# Side-chain replacements in a nanobody against a Bacillaceae thioredoxin family protein

The target was a thioredoxin family protein from Bacillaceae.

Target sequence: MEIINDEKELSSMIKCDSRFIYFFTPMCGTCKLAHHFLTIVERLEMIPTIYTVDLNYVKSFADKWQIKSVPCLVYVHNGEVINKLYRFESVTNVYQFIENER

Starting nanobody, numbered sequentially along the chain: QVQLVESGGGLVQPGGSLRLSCVASGFTISGYLMNWFRQAPGKEREFVAGVFSSRGRAYYADSVKGRFTVSRDDAKNTVYLQMNSLKPEDTGVYYCKRIDLDRLQYLWGQGTQVTVSS

Computed backbone of the complex, before any changes:
């Protein structure tokens, strides 16, 4: 997974193409497990790069994209939020979210 | 006695077709990601195609996209690989792989030989 902790970099990166963006905070108790699920999924065949963002560095996106809680996996297409996943639950559920959106 | 058994390999001329089968026994393929890999002599195994469910999207390596079709019949506990417009570069041993996403466990078949030669 690639790390982005700058609002200008994140804004530029999402302008075109499709992206999966994982939002977390260091104080989030459930984010460690969510991160672990994402590391497993990313090692599978034909999985796109997942970007990791500490929401504390991009607080304007919390309001802009209506991110209600972390962990949150967001699918963005050409700068627009298409769908969000809050309940990761299992590696299989995360994989199916990625498969269904891309 | 959990196993995967591939079949349908053989010798075929360039431009020909083959249909591979992977029959699972000792478990049901429902709920597992099922992939095909291949290995040419002296090379590492490479991903060919995969599918999670009979109604889900299939994924293909660029080298086979448009020529190969992966499918699964969960009622017959079988995964298929339809290979069309075969090229000498497709020669190798083809393996079926079961992936248990939640347990991070993998099961490989024994493989079936595909030889594309004039």
């Amino acid at each position: 997974m690639e790390i982005i902790n700058d609002e200008k970099e994140l804004s530029s990166m999402i302008k075109c193409d499709s992206r999966f963006i994982y939002f977390f905070t260091p104080m989030c108790g459930t984010c460690k497990l969510a991160h672990h699920f994402l590391t497993i999924v990313e090692r599978l065949e034909m999985i796109p790069t997942i970007y990791t963002v500490d929401l504390n560095y991009v607080k304007s996106f919390a309001d802009k994209w209506q991110i209600k809680s972390v962990p949150c996996l967001v699918y963005v297409h050409n700068g627009e939020v298409i769908n969000k996943l809050y309940r990761f639950e299992s590696v299989t559920n995360v994989y199916q979210f990625i498969e269904n959106e891309r | 006695q959990v196993q995967l058994v591939e079949s349908g390999g053989g010798l075929v001329q360039p431009g020909g077709s083959l249909r591979l089968s992977c029959v699972a026994s000792g478990f049901t393929i429902s709920g597992y990601l099922m992939n095909w890999f291949r290995q040419a002599p002296g090379k590492e195994r490479e991903f060919v195609a995969g599918v999670f469910s009979s109604r889900g999207r299939a994924y293909y390596a660029d080298s086979v996209k448009g020529r190969f079709t992966v499918s699964r019949d969960d009622a017959k506990n079988t995964v298929y690989l339809q290979m069309n417009s075969l090229k000498p570069e497709d020669t190798g041993v083809y393996y079926c792989k079961r992936i248990d996403l939640d347990r991070l466990q993998y099961l490989w078949g024994q493989g079936t030989q595909v030889t594309v030669s004039s």

All structures and changes in binding described here were computational predictions, and none was checked by experiment.

## The CDR loops against the target helices

The first design changed the binder's CDR3 with L to Y at position 101 and L to E at position 104. L101 had rested against target L44, V91 and Y95, and L104 against target I40. Predicted affinity fell, and the starting nanobody remained the current lead. No reliable binding mode emerged, so the new contacts were unknown, although tyrosine may have been too bulky for the hydrophobic patch.

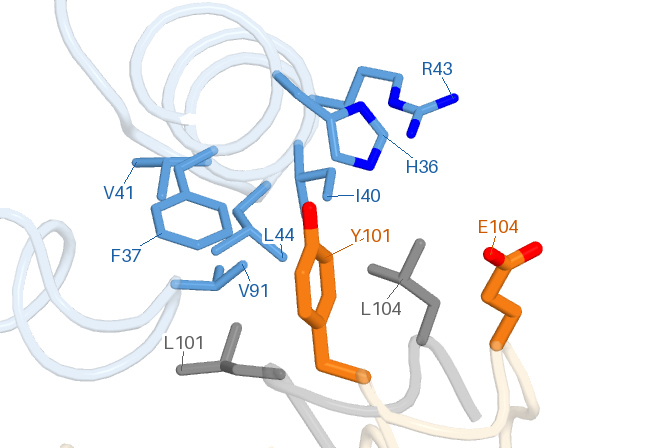
L to Y at 101 and L to E at 104, overlaid on the lead's pose near target I40, R43, L44 and V91, with old side chains gray, new ones orange and target residues blue. Throughout, dashed lines are the polar contacts of just the one model drawn; a bond that most other predictions lack is treated as absent in the text.

In CDR2, F to V at position 52 was combined with R to S at position 57. Binder F52 had lain against target Y95 and Q96, while R57 had hydrogen-bonded to the backbone of target R102, close to that residue's own positive charge. The pair was predicted to diminish binding. The complex could not be modelled with confidence, and valine perhaps covered less of target Y95 than the ring had.

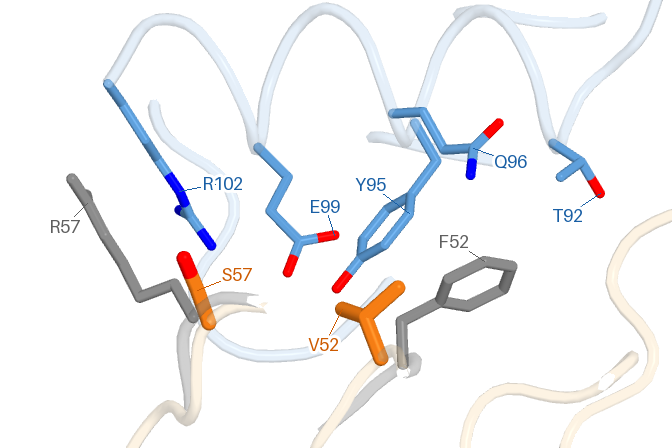
F to V at 52 and R to S at 57, overlaid on the lead's pose beside target Y95, Q96 and R102.

The next design carried L to V at position 33 and D to E at position 102. Binder L33, in CDR1, had contacted target Y95, and D102, in CDR3, had hydrogen-bonded to target T92 and the backbone of V91 and T92. These replacements were predicted to be deleterious, and the pose was uncertain. Backbone hydrogen bonds demand precise geometry, which even one extra methylene could have upset.

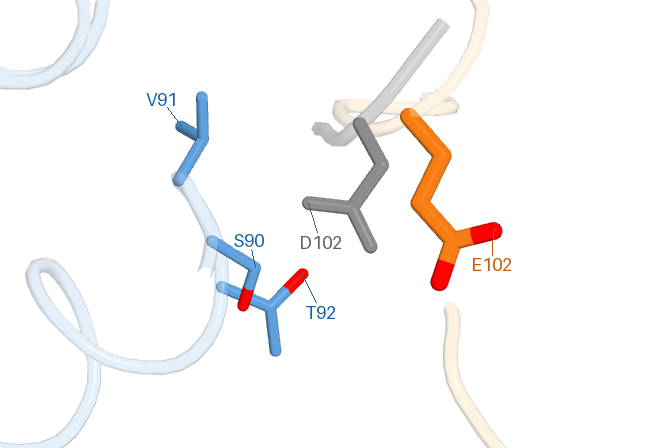
D to E at 102, overlaid on the lead's pose near target S90, V91 and T92.

A single replacement, L to W at position 104, altered the binder's contact with target I40. Predicted affinity fell. No dependable pose was obtained, but the result suggested that more hydrophobic bulk did not suit this site.

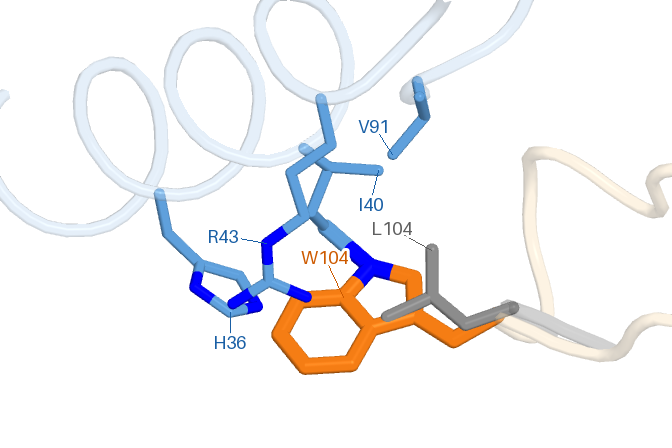
L to W at 104, with target H36, I40, R43 and V91.

N to D at position 35 was then paired with D to M at position 102. Binder N35, in CDR1, had only grazed target E45, whereas D102 had bonded to target V91 and T92. The combination was predicted to be damaging and gave no trustworthy complex. Either change could have been responsible, since methionine lacks the hydrogen-bonding carboxylate and the new aspartate may have repelled target E45.

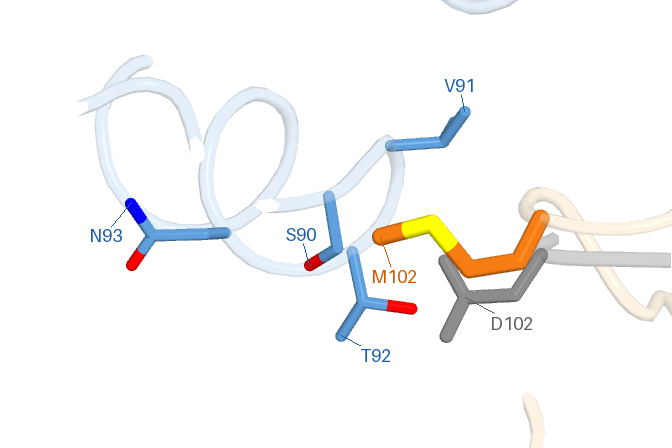
D to M at 102, overlaid on the lead's pose beside target S90, V91 and T92.

## The CDR2 edge and the hydrophobic patch

Another design combined R to Y at position 57 with I to M at position 99. Binder R57 had reached the backbone of target R102, and I99, in CDR3, had brushed target L44. Predicted affinity dropped. The binder's placement was unresolved, and the earlier contacts offered no clear explanation.

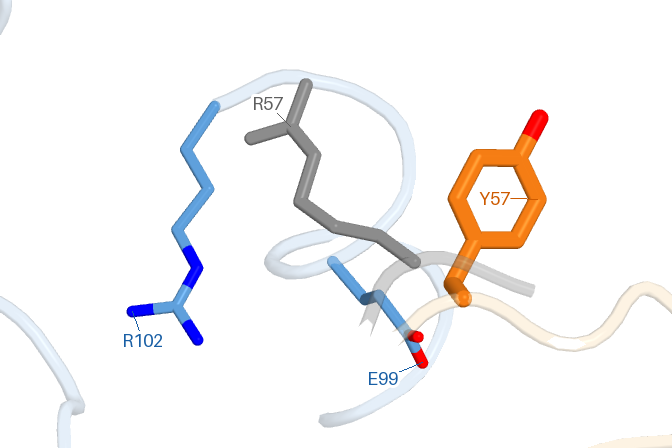
R to Y at 57, overlaid on the lead's pose near target E99 and R102.

L to N at position 33 and L to R at position 104 replaced the binder leucines that had met target Y95 and I40, respectively. Together they were predicted to diminish binding, with no reliable pose. Asparagine may have been a poor partner for the aromatic ring, and arginine may have been repelled by target R43.

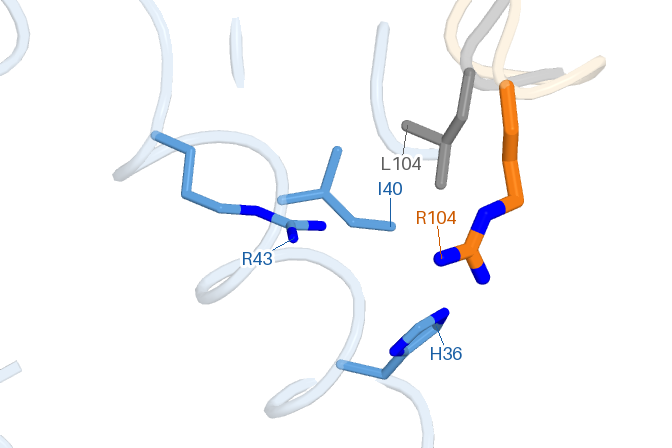
L to R at 104, overlaid on the lead's pose beside target H36, I40 and R43.

Y to W at position 59 enlarged a CDR2 residue that had contacted target M46, E99 and R102 and hydrogen-bonded to R102. The replacement was predicted to be deleterious. Its contacts could not be established, though the larger ring possibly fitted poorly among these long side chains.

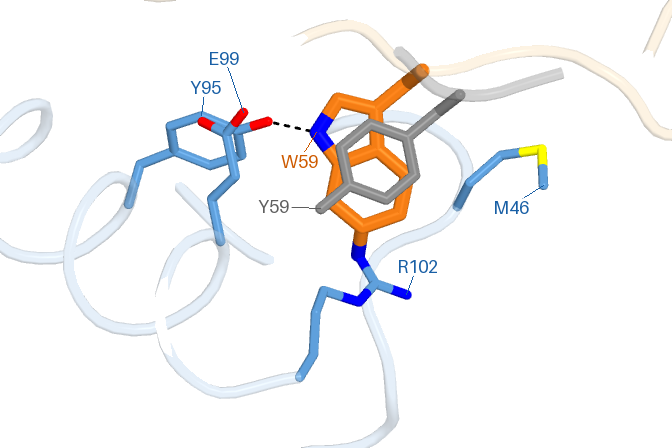
Y to W at 59, with target M46, Y95, E99 and R102.

The following design introduced L to D at position 33 and L to R at position 101. Both binder leucines had touched target Y95, and L101 had also met target L44 and V91. Predicted affinity fell, the pose was indeterminate, and the starting nanobody was still the current lead. Placing charges against a largely nonpolar surface probably carried a cost in desolvation.

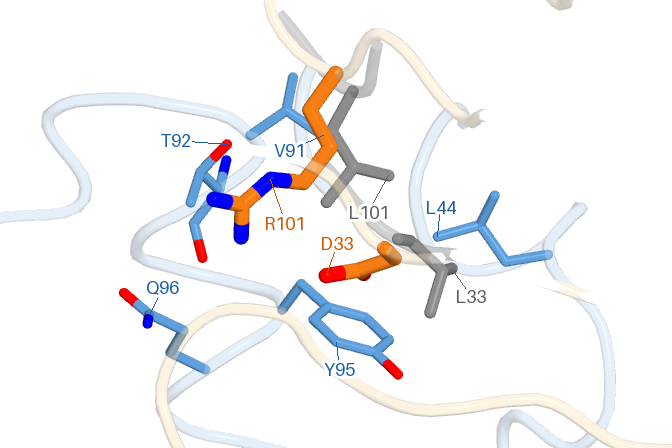
L to D at 33 and L to R at 101, overlaid on the lead's pose near target L44, V91 and Y95.

## The surfaces around target R43 and R102

R to T at position 57 was combined with L to D at position 104. Binder R57 had bonded to the backbone of target R102, and L104 had leaned on target I40. Predicted affinity rose, and this design became the current lead. Binder D104 kept the contact with target I40 and added a salt bridge to target R43, while T57 formed a backbone hydrogen bond with target E99. The salt bridge and relief of repulsion near target R102 were both plausible causes, but this design could not separate them.

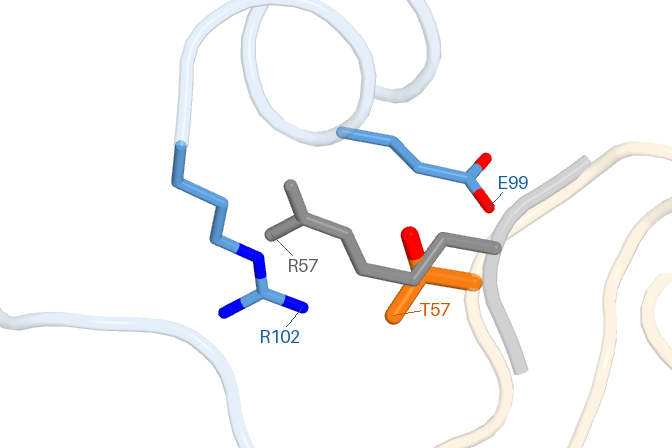
R to T at 57, with target E99 and R102.

On this background, Y to E at position 59 accompanied D to S at position 102. Binder Y59 had contacted target M46 and hydrogen-bonded to target R102, and D102 had bonded to target V91 and T92. The pair was predicted to be severely damaging, and no confident model resulted. Serine may not have reproduced the aspartate's hydrogen bonds, and glutamate may have been repelled by target E99.

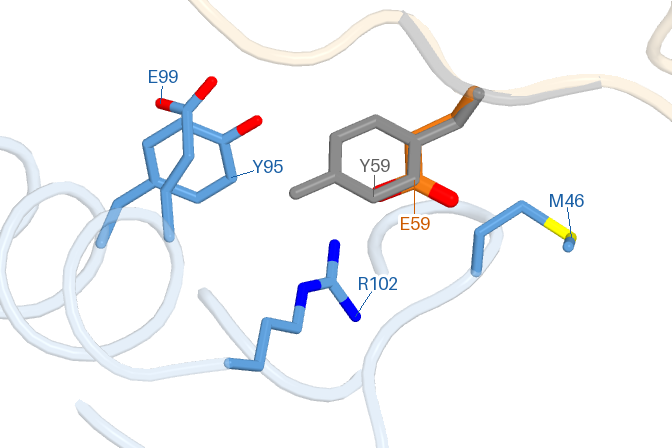
Y to E at 59, overlaid on the lead's pose near target M46, E99 and R102.

F to Y at position 52 and L to T at position 101 came next. Binder F52 had covered target Y95 and Q96, and L101 had nestled among target L44, V91, T92 and Y95. Predicted affinity fell sharply, with the binding mode left in doubt. The short, polar threonine may have underfilled the patch, although the added hydroxyl at position 52 could also have contributed.

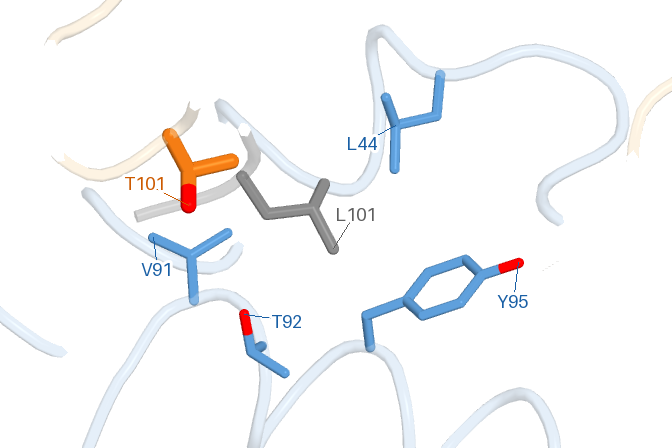
L to T at 101, overlaid on the lead's pose beside target L44, V91, T92 and Y95.

D to S at position 104 changed only the binder residue that had touched target I40 and paired with target R43. It was predicted to diminish binding greatly. Although no reliable pose was available, serine cannot form a salt bridge, which pointed to the aspartate's charge as important to the current lead.

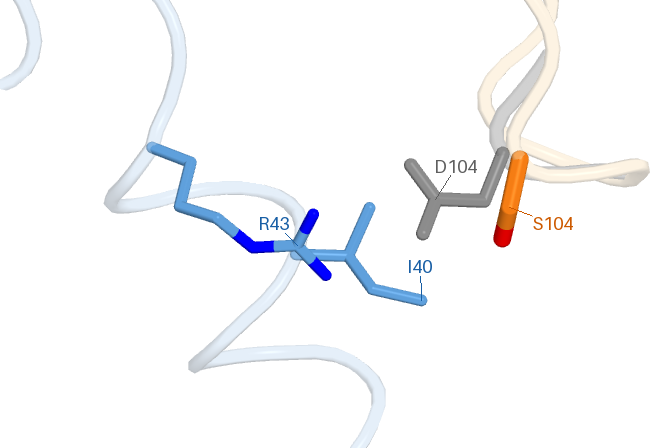
D to S at 104, overlaid on the lead's pose near target I40 and R43.

Y to F at position 59 removed the hydroxyl from the binder ring that had lain against target M46 and hydrogen-bonded to target R102. A large fall in affinity was predicted, and the pose was unreliable. A wholly nonpolar ring may have been ill suited to the charged surroundings of target E99 and R102.

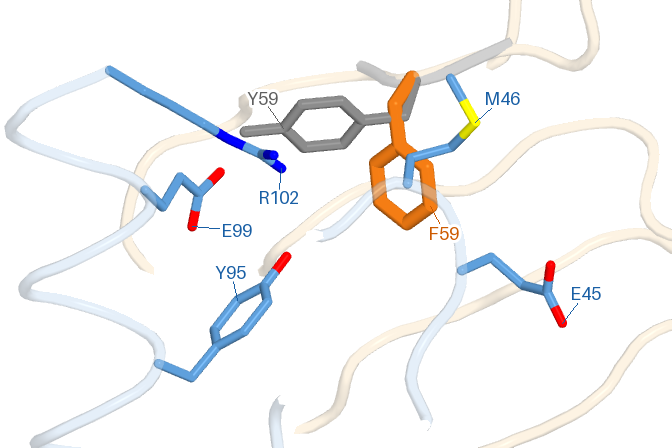
Y to F at 59, overlaid on the lead's pose beside target M46, E99 and R102.

Two aromatic residues entered CDR3 through I to F at position 99 and D to Y at position 104. Binder I99 had rested on target L44, and D104 had engaged target I40 and R43. The design was predicted to be strongly deleterious and yielded no credible complex. Loss of the salt bridge was a likely factor, possibly compounded by crowding near target L44.

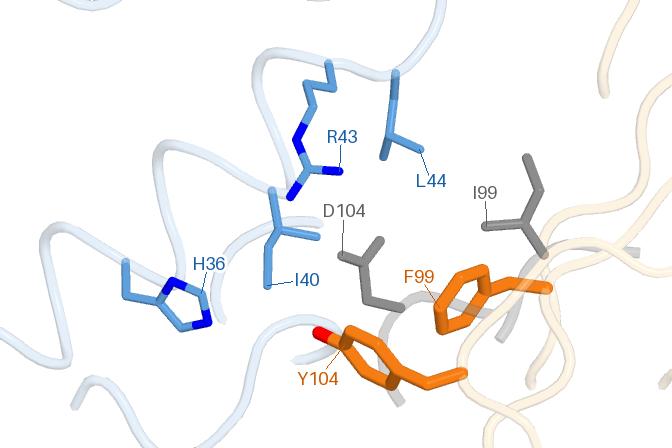
I to F at 99 and D to Y at 104, overlaid on the lead's pose near target I40, R43 and L44.

## The contacts with target M46, L44 and Y95

Y to Q at position 59 replaced the binder's aromatic contact with target M46 and R102. The replacement was predicted to boost binding and was carried forward in the current lead. Binder Q59 still touched both residues, but the hydrogen bond to target R102 disappeared, as did that between binder T57 and target E99. The contacts therefore did not explain the gain. A slender, neutral, polar side chain may simply have suited the site better than the rings or the glutamate.

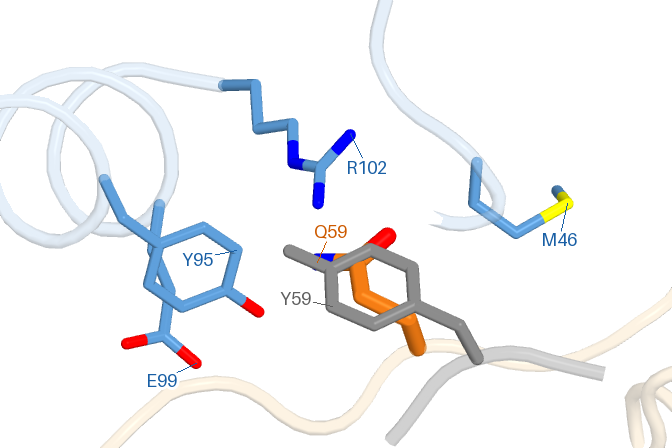
Y to Q at 59, with target M46, E99 and R102.

T to S at position 57 was then paired with L to W at position 101. Binder T57 now made only glancing contact with target E99, while L101 sat against target L44, V91, T92 and Y95. Predicted affinity fell steeply, and the binder could not be placed with confidence. Tryptophan may have overfilled the patch, although its effect was not isolated.

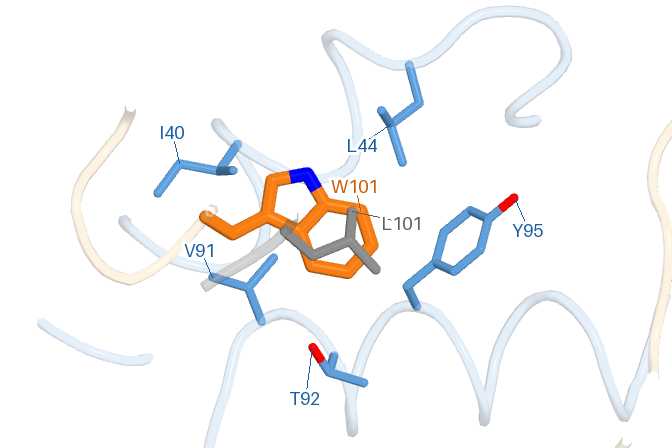
L to W at 101, with target L44, V91, T92 and Y95.

L to R at position 33 was tested with T to P at position 57. Binder L33 had contacted target L44 and Y95, and T57 had skimmed target E99. The pair was predicted to be highly damaging, with no dependable pose. Arginine may have brought charge into a nonpolar contact, and proline may have distorted CDR2.

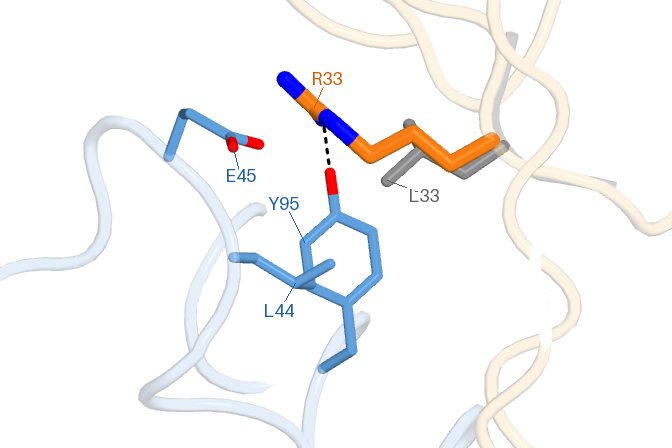
L to R at 33, with target L44, E45 and Y95.

T to R at position 57 restored the original residue, alongside L to M at position 101. Binder T57 had scarcely reached target E99, and L101 had contacted target L44, V91, T92 and Y95. The design was predicted to be advantageous and became the current lead. Binder R57 regained its hydrogen bond to the backbone of target R102, and M101 lay against target L44, V91 and Y95. The restored bond, methionine's flexible fit, or both could have accounted for the rise.

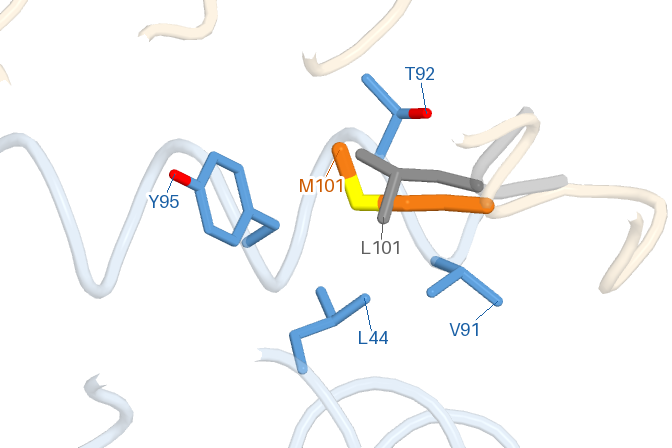
L to M at 101, with target L44, V91, T92 and Y95.

## The complete interface

That lead was the best design overall, with a confidently modelled interface and predicted affinity far above that of the starting nanobody. It retained three replacements: Y to Q at position 59, L to M at position 101 and L to D at position 104.

Final sequence: QVQLVESGGGLVQPGGSLRLSCVASGFTISGYLMNWFRQAPGKEREFVAGVFSSRGRAQYADSVKGRFTVSRDDAKNTVYLQMNSLKPEDTGVYYCKRIDMDRDQYLWGQGTQVTVSS

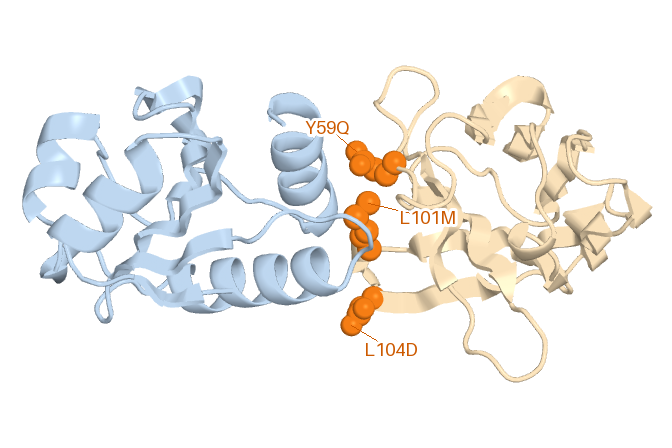
The final complex, with the target pale blue, the binder pale orange and side chains that differ from the start as orange spheres.

The predictions favored medium-sized nonpolar side chains against target L44, V91 and Y95, supplied by binder L33, I99 and M101. Binder F52 covered target T92, Y95 and Q96, while framework residues F37 and F47, which were never varied, lay against target E45 and, for F47, M46.

Around this core, the predictions favored aspartate at binder position 104 to pair with target R43, aspartate at 102 to hydrogen-bond with target V91 and T92, and glutamine at 59 against target M46. Arginine at 57 reached the backbone of target R102, though threonine also appeared in improved designs.

The predictions argued against tryptophan or serine at binder position 104 and tryptophan or phenylalanine at 59. With less certainty, because these replacements came in pairs, they also disfavored charged or polar residues at 33, aromatic, charged or small polar residues at 101, and any of the tested departures from F52 or D102.